The target is gamma-glutamylcyclotransferase from a Chloroflexia bacterium.

Target sequence: MTDDSNTYGFLFGADMEPGKIRRNPLTSESRFVSIGSISPTSVTEVGLLLPEVDEIWGLVVTLPRADSTLNYPRTSVTLRSGTVVQAALLTDTASFGTVEDIVAEAYYWELPRAWREALEGKADT

Starting antibody Fv, numbered sequentially along each chain: VH: EVQLVESGGGLVQPGGSLRLSCAASEFTIDDYHMSWVRQAPGKGLEWVSVIKDDDSIYYADSVKGRFTISRDSSKNTLYLQMNSLRAEDTAVYYCARGFAGPPFWYWGQGTLVTVSS VL: DIQMTQPPSPLFASVGDRVTITCRASQSIKYNLAWYQQKPGKAPKLLIYKAFMMLSGVPSRFSGSGSETEFTLTISSLQPDDFATYYCQQLKSTPRTFGQGTKVEIK

The predicted pose of the binder on its target:
């Protein structure tokens, strides 16, 4: 019996923008856990946008209103520590944002250098 | 878990020099922004210096030209070379890092530097 | 450089009080603010990232708000464990300056 009273959520791309987090009722009361990564296969459209990355970095949060995530897919997220958790994938792939938006948020949240460099390489092509 | 252990503090006369070390474990310091923060006895926190994951280096104005931040990747150790020390440099010196950059999740225990005649 | 200003220390309060600590930036930093708690003889502990995001494990009585130049850390019902010094830090640009701290003391 996992005593996980919190539901994890994963945010990446343009959905990491602070104003957007604050305005979304799903995430406005979220708590920051860590930065973390997911497999590119967890988000097919991001894989098409960034085909040569080994991992996609974003924010890992706990969500106090877990039942509102029922319509979101789950994915394995590796925390910065190496711990693996299951999280609701909160990014809307239809409005994920441009490569420029992803780069801007990666710098703003100071995601790992290797990830930032992979994104910048993609933006140059 | 992640540990940061500072060493090299002590008593030194004004105008003297001291080198602080911060040994890191459970992560590679080259992948993170590594910072020094100090706190004079009974006073607030003062950011001192950062060496970023792209090797760019920044200093607080109060220490520019006197302090040098560096790291040794083979020893996974951050350094602060402090020259031309003044009484106002008396403080506990912490090394600190975040998940990749600020803010600071992880702090060492601190090492005391006392600059006194 | 961005200057961070906190109210004068100490701030006296009793257990159960609602405590509000403010932090003002000399220019807009959007949400680029962190709050730390520090107890005597200990390293600071991060409470809040990006002005409003509480870290997991921080008691629910803590909250952060504000943006641009005006920020607030609130403790809704002060507990004995909350008597400490609280620092804000701007995260927008280097040097990542701290406020001077606000010490919360027993009234």
């Amino acid at each position: 019996m996992t005593d996980d009273s919190n539901t994890y959520g994963f945010l990446f791309g343009a959905d990491m923008e602070p104003g957007k987090i604050r305005r979304n009722p799903l995430t406005s009361e979220s708590r920051f856990v860590s930065i973390g990564s997911i497999s590119p296969t967890s988000v097919t459209e991001v894989g098409l946008l960034l085909p040569e990355v080994d991992e996609i970095w974003g924010l890992v949060v706990t969500l106090p209103r877990a039942d509102s995530t029922l319509n979101y897919p789950r994915t394995s997220v590796t925390l910065r520590s190496g711990t693996v958790v299951q999280a609701a994938l909160l990014t809307d792939t239809a409005s994920f944002g441009t490569v420029e938006d992803i780069v801007a948020e990666a710098y703003y949240w100071e995601l790992p250098r290797a990830w930032r460099e992979a994104l910048e390489g993609k933006a140059d092509t | 878990e992640v540990q940061l252990v500072e060493s090299g503090g002590g008593l030194v006369q004004p105008g003297g020099s001291l080198r602080l070390s911060c040994a890191a474990s459970e992560f590679t310091i080259d992948d993170y922004h590594m910072s020094w923060v100090r706190q004079a006895p009974g006073k607030g926190l003062e950011w001192v210096s950062v060496i970023k994951d792209d090797d760019s280096i920044y200093y607080a104005d109060s220490v520019k030209g006197r302090f040098t931040i560096s790291r040794d990747s083979s020893k996974n150790t951050l350094y602060l070379q402090m020259n031309s020390l003044r009484a106002e440099d008396t403080a506990v010196y912490y090394c600190a890092r975040g998940f990749a950059g600020p803010p600071f999740w992880y702090w060492g225990q601190g090492t005391l530097v006392t600059v006194s005649s | 450089d961005i200057q961070m200003t906190q109210p004068p220390s100490p701030l006296f309060a009793s257990v159960g009080d609602r405590v509000t600590i403010t932090c003002r930036a000399s220019q807009s930093i959007k949400y680029n603010l962190a709050w730390y708690q520090q107890k005597p003889g200990k390293a600071p502990k991060l409470l809040i990232y990006k002005a409003f995001m509480m870290l997991s494990g921080v008691p629910s009585r803590f909250s952060g708000s504000g943006s641009e130049t005006e920020f607030t850390l609130t403790i809704s019902s002060l507990q004995p464990d909350d008597f400490a010094t609280y620092y804000c830090q701007q995260l927008k640009s280097t040097p990542r300056t701290f406020g001077q701290g606000t010490k919360v003391e027993i009234k």

All structures and binding effects here are computed, and only experiments could confirm them.

Heavy F99D + light N32D + light M54L is predicted to strengthen binding and becomes the parent. Heavy 99, in CDR-H3, gives up contact with target F32, S34, I35 and R80, leaving a carboxylate just within reach of R80. Light D32 adds a hydrogen bond to target Y108, while light L54 keeps the methionine's contacts. The polar changes may help, but no mutation can take the credit alone.

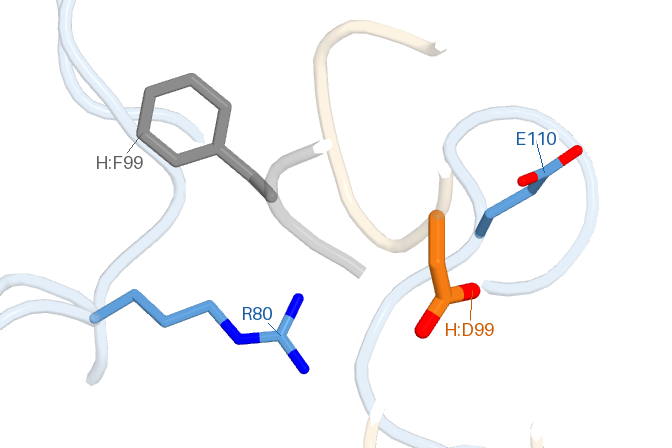
Heavy F99D near target R80 and E110, with the old side chain overlaid in gray, the new one in orange and target residues in blue. Each close-up shows one of several predicted models, with close polar atoms joined by dashes; the text goes by what most predictions agree on, which may be fewer bonds.

Light F52N is expected to reduce affinity sharply. The CDR-L2 phenylalanine lies against target P18, I21 and R22, whereas asparagine reaches only R22. The light G66 backbone also loses its hydrogen bond to R22. A small amide probably cannot cover this largely nonpolar helical patch.

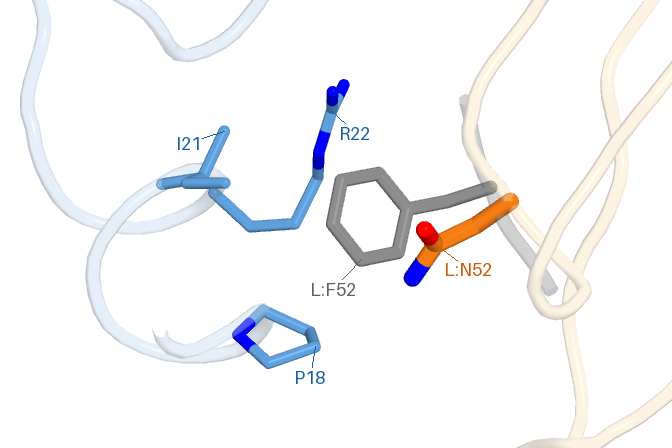
Light F52N with target P18, I21 and R22.

For light D32Y + F52L + L55R, the predicted effect is strongly negative. Light Y32 loses the hydrogen bond to target Y108, light L52 no longer reaches target I21, and light R55 only grazes target R31. The antibody also shifts on the target, so the cause is hard to assign.

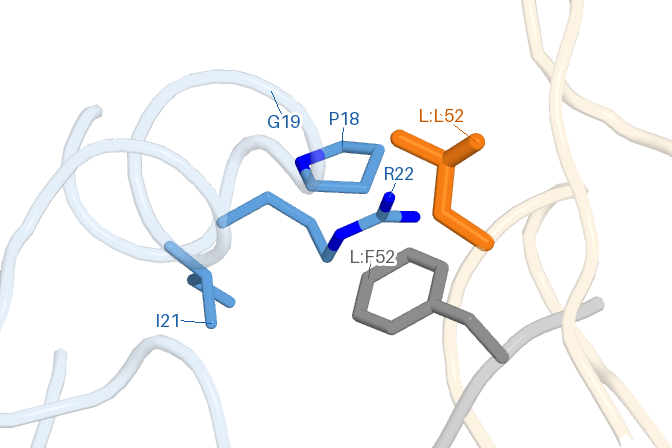
Light F52L with target P18, G19, I21 and R22.

Light F52Y is predicted to weaken binding. Tyrosine keeps the ring's contacts and adds a hydrogen bond to the backbone of target P18, but the bond from light G66 to target R22 disappears. Accommodating the hydroxyl may cost more than its new bond returns.

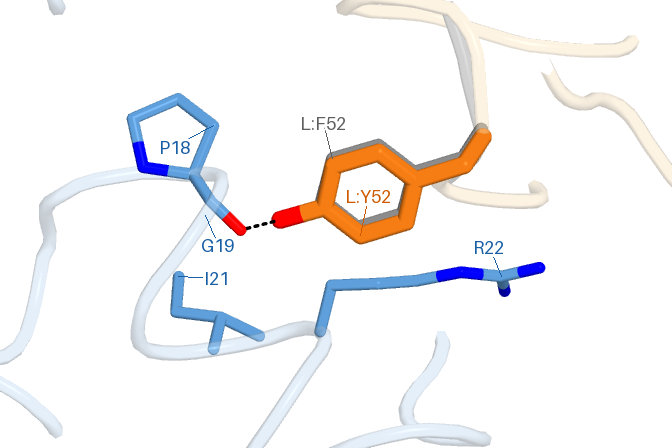
Light F52Y with target P18, G19, I21 and R22.

Heavy H33N leaves predicted affinity essentially unchanged and is not kept. Both side chains at this CDR-H1 position only brush target E110, so little seems to be at stake.

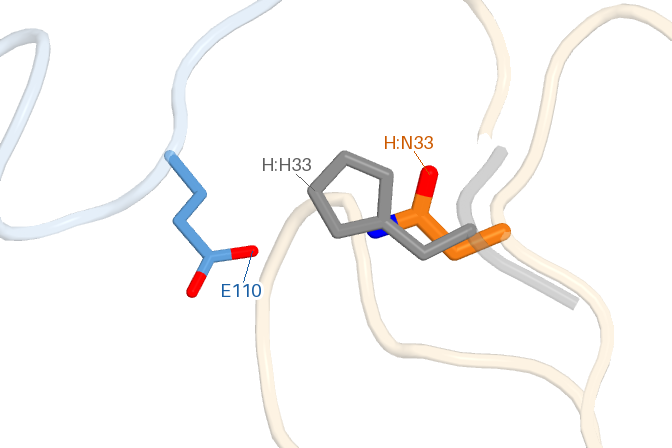
Heavy H33N beside target E110.

Heavy P102G is expected to enhance affinity, and this mutant becomes the parent. The proline's contact with target F32 goes, and glycine sits loosely near target E110. Meanwhile heavy A100 settles against F32, and light K50 gains a hydrogen bond to target Y108. Removing proline's backbone constraint plausibly lets CDR-H3 fit better.

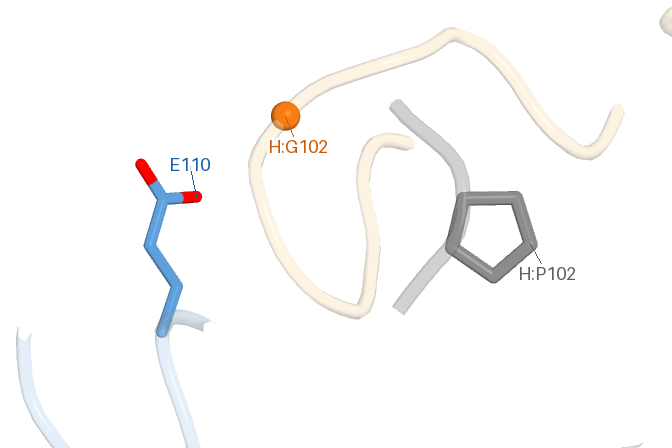
Heavy P102G near target E110, with the old binder overlaid on the new pose.

Heavy Y32W + D54W + G101K is predicted to weaken binding greatly. Heavy W32 still touches target R80 but lacks the tyrosine's hydrogen bond, and heavy W54 makes only glancing contacts. Heavy K101 leans on target Y108, losing the glycine's backbone hydrogen bond with target W109. The salt bridge from light R96 to target E110 also breaks. This mutant alone cannot show which loss matters most.

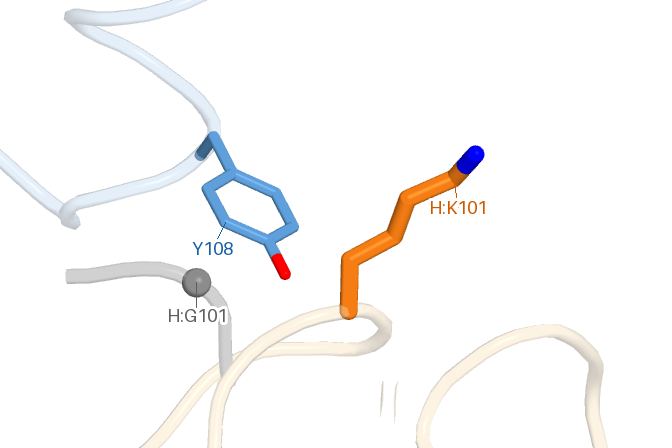
Heavy G101K near target Y108, with the old binder overlaid on the new pose.

Heavy G102I + heavy W105F + light D32N has a large negative predicted effect. Heavy I102 touches target F32, but heavy A100, heavy 105 and light Y49 all lose hold of that ring. Light N32 preserves the hydrogen bond to target Y108, so the rearrangement around F32 is the likelier cause.

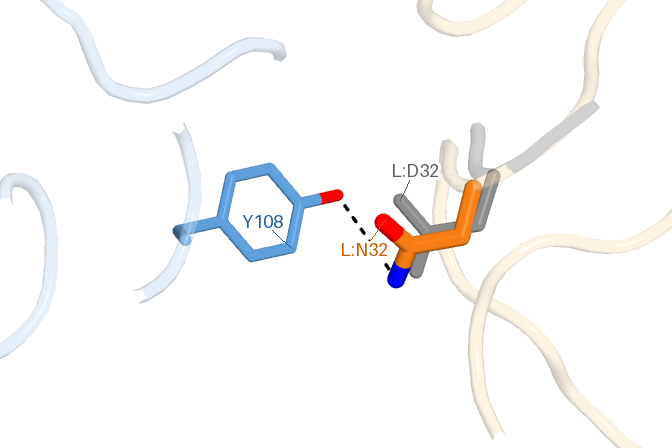
Light D32N beside target Y108.

Light L55W is expected to reduce affinity. Leucine only skims target R31 and F32, while tryptophan rests against F32. The contacts do not explain the decline.

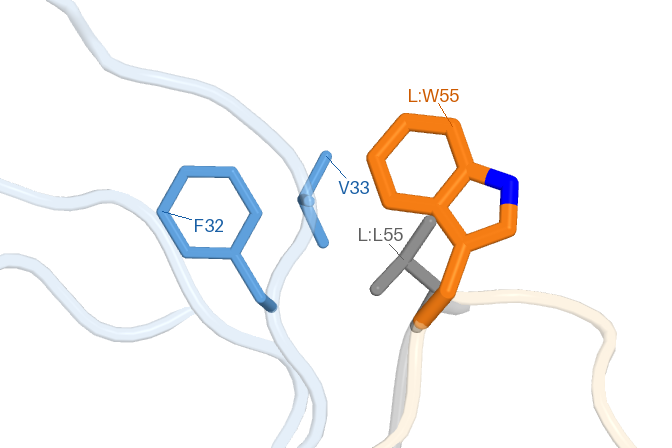
Light L55W with target F32 and V33.

With heavy G101K alone, predicted binding is much weaker. Lysine lies against target E110, but the backbone bond with target W109 is lost, along with heavy A100's contact with target F32 and light K50's bond to target Y108. The loop probably needs glycine's small size or backbone freedom here. This mutation could by itself account for the earlier triple mutant's decline.

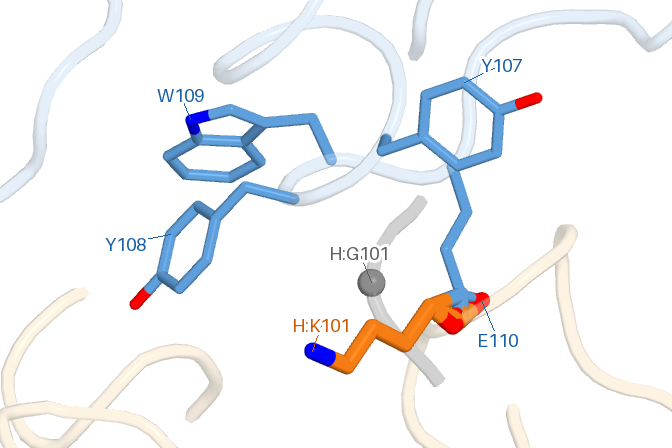
Heavy G101K with target Y107, Y108, W109 and E110.

The predicted effect of light S56M is neutral, so the parent stays. Methionine retains contact with target V33 and extends to T62, while the backbone hydrogen bond with target F32 persists. This position appears to work mainly through its backbone.

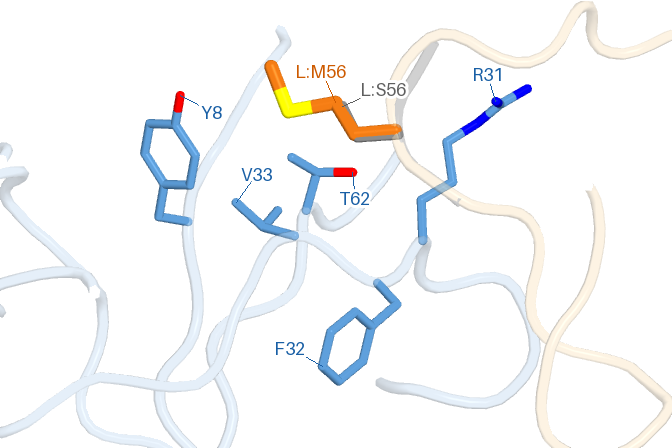
Light S56M with target Y8, R31, F32, V33 and T62.

Light R96F makes no appreciable difference to expected affinity and is set aside. The CDR-L3 salt bridge to target E110 vanishes, as does light K50's bond to target Y108, and phenylalanine finds no lasting contact. Salt bridges can contribute little when water competes for both charges, which may be the case here.

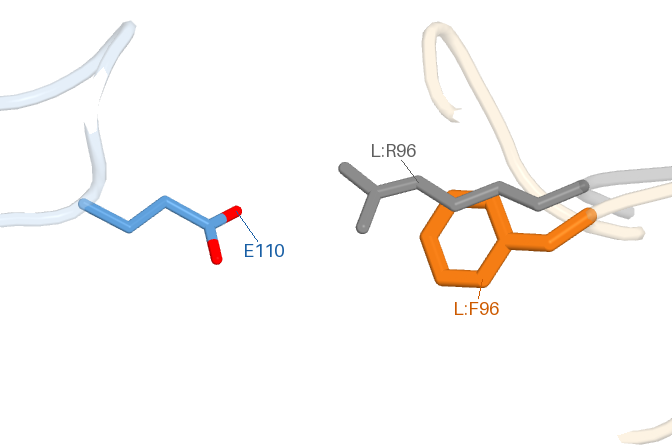
Light R96F near target E110.

Heavy D99N is predicted to weaken binding severely. In the current parent, the aspartate forms a salt bridge with target R80. Neutral asparagine instead contacts target E110, and heavy A100 and G101 lose their holds on target F32 and W109. Since the side chains are similar in size, charge is probably what positions the loop.

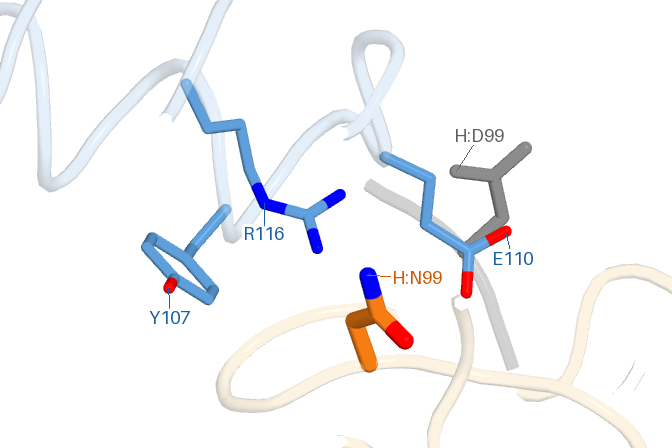
Heavy D99N with target Y107, E110 and R116, the old binder overlaid on the new pose.

Light Y49T is expected to enhance affinity and is carried into the parent. This framework tyrosine touches target F32 and W109, whereas threonine touches only F32. Fewer contacts do not explain a gain, though the smaller side chain may relieve crowding.

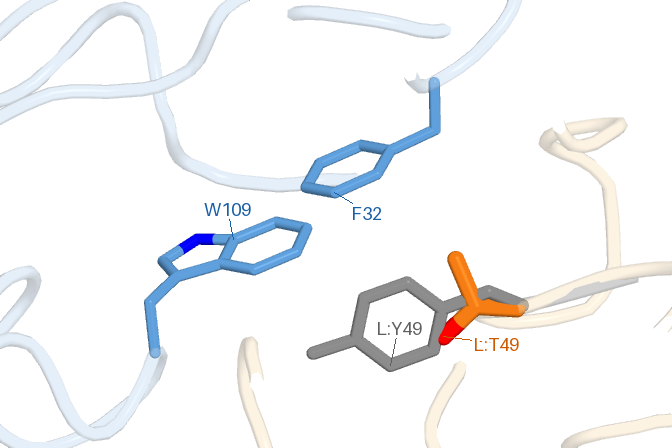
Light Y49T with target F32 and W109.

In this new parent, heavy D99N has a negative predicted effect. The salt bridge to target R80 again breaks, and asparagine turns to target Y107 and E110. The antibody shifts, with heavy D31 and Y32 leaving R80 for target R113 and E110. These replacement contacts apparently do not compensate.

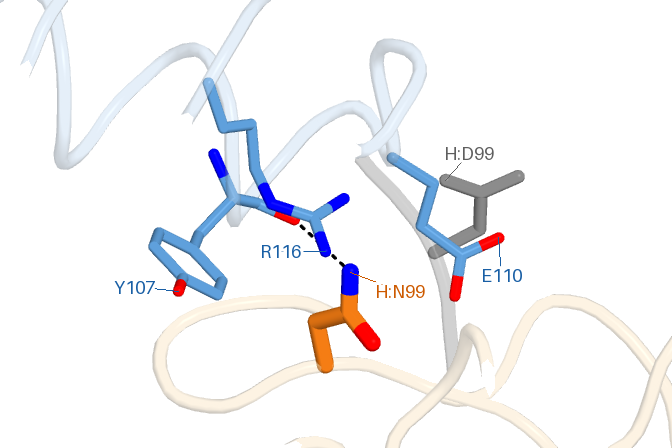
Heavy D99N with target Y107, E110 and R116, the old binder overlaid on the new pose.

Heavy D53E + light Y31K + light F52D is expected to reduce affinity substantially. Heavy E53 keeps a salt bridge with target R116 but loses the backbone bond to R113. Light K31 abandons target P18, G19 and R22, while light D52 pairs with R22 but leaves P18 and I21. The binder moves, and heavy D99 separates from target R80. Stripping the aromatic cover from the P18 helix is a plausible cause, though not isolated here.

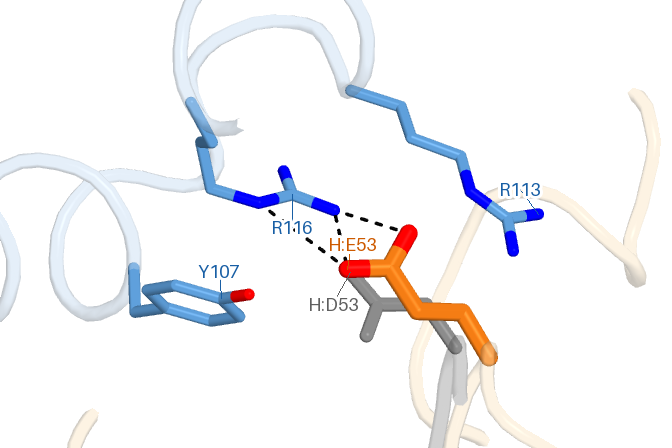
Heavy D53E with target Y107, R113 and R116, the old binder overlaid on the new pose.

Heavy D54W leaves predicted binding about the same and is not adopted. The CDR-H2 aspartate is at the fringe of target R113, and tryptophan lies against R116 instead. This peripheral position seems tolerant of bulk.

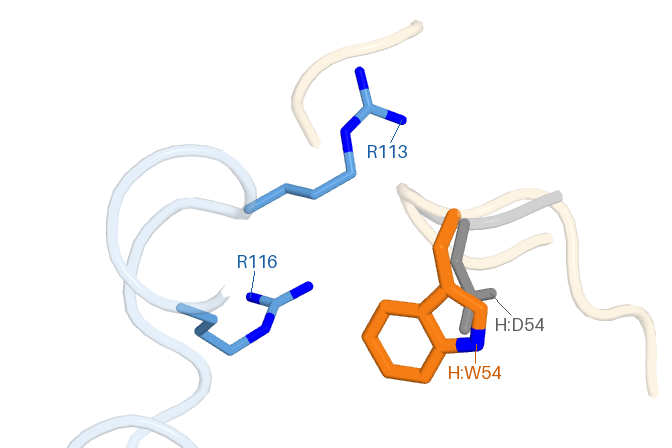
Heavy D54W with target R113 and R116.

The best design combines heavy F99D + P102G with light N32D + Y49T + M54L. It is predicted to bind far more strongly than the starting antibody, with a confidently modelled interface.

Final sequence: VH: EVQLVESGGGLVQPGGSLRLSCAASEFTIDDYHMSWVRQAPGKGLEWVSVIKDDDSIYYADSVKGRFTISRDSSKNTLYLQMNSLRAEDTAVYYCARGDAGGPFWYWGQGTLVTVSS VL: DIQMTQPPSPLFASVGDRVTITCRASQSIKYDLAWYQQKPGKAPKLLITKAFMLLSGVPSRFSGSGSETEFTLTISSLQPDDFATYYCQQLKSTPRTFGQGTKVEIK

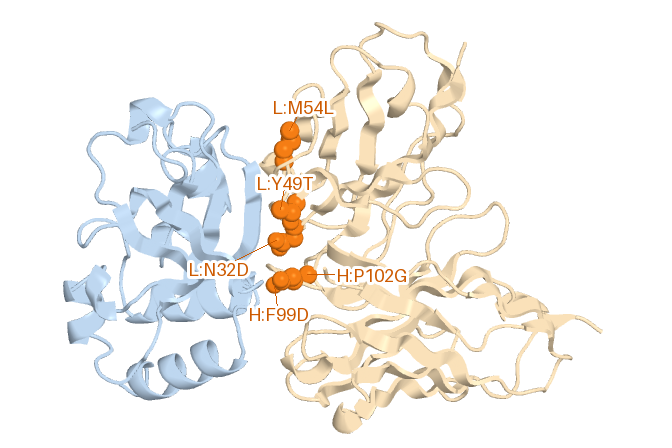
The final complex, with the target in pale blue, the binder in pale orange and side chains that differ from the start as orange spheres.

The predictions favor phenylalanine at light 52 to cover target P18, I21 and R22, with light Y31 alongside. At target R80, they favor a negative charge from heavy D99, supported by heavy Y32. CDR-H3 does best with glycines at heavy 101 and 102, whose backbones bond to target W109 and E110 while heavy A100 and W105 meet target F32. On the light chain, threonine is preferred to tyrosine at 49, D32 and K50 hydrogen-bond to target Y108, and the backbone at 54 and 56 pairs with the strand at target F32.

The changes to avoid are polar replacements for light F52, even tyrosine, loss of the charge at heavy 99, lysine at heavy 101 and tryptophan at light 55. The substitutions tried singly at heavy 33, heavy 54, light 56 and light 96 make little predicted difference. Against this target, an added contact is not enough, and the models favor keeping the aromatic cover, the R80 salt bridge and the fit of CDR-H3.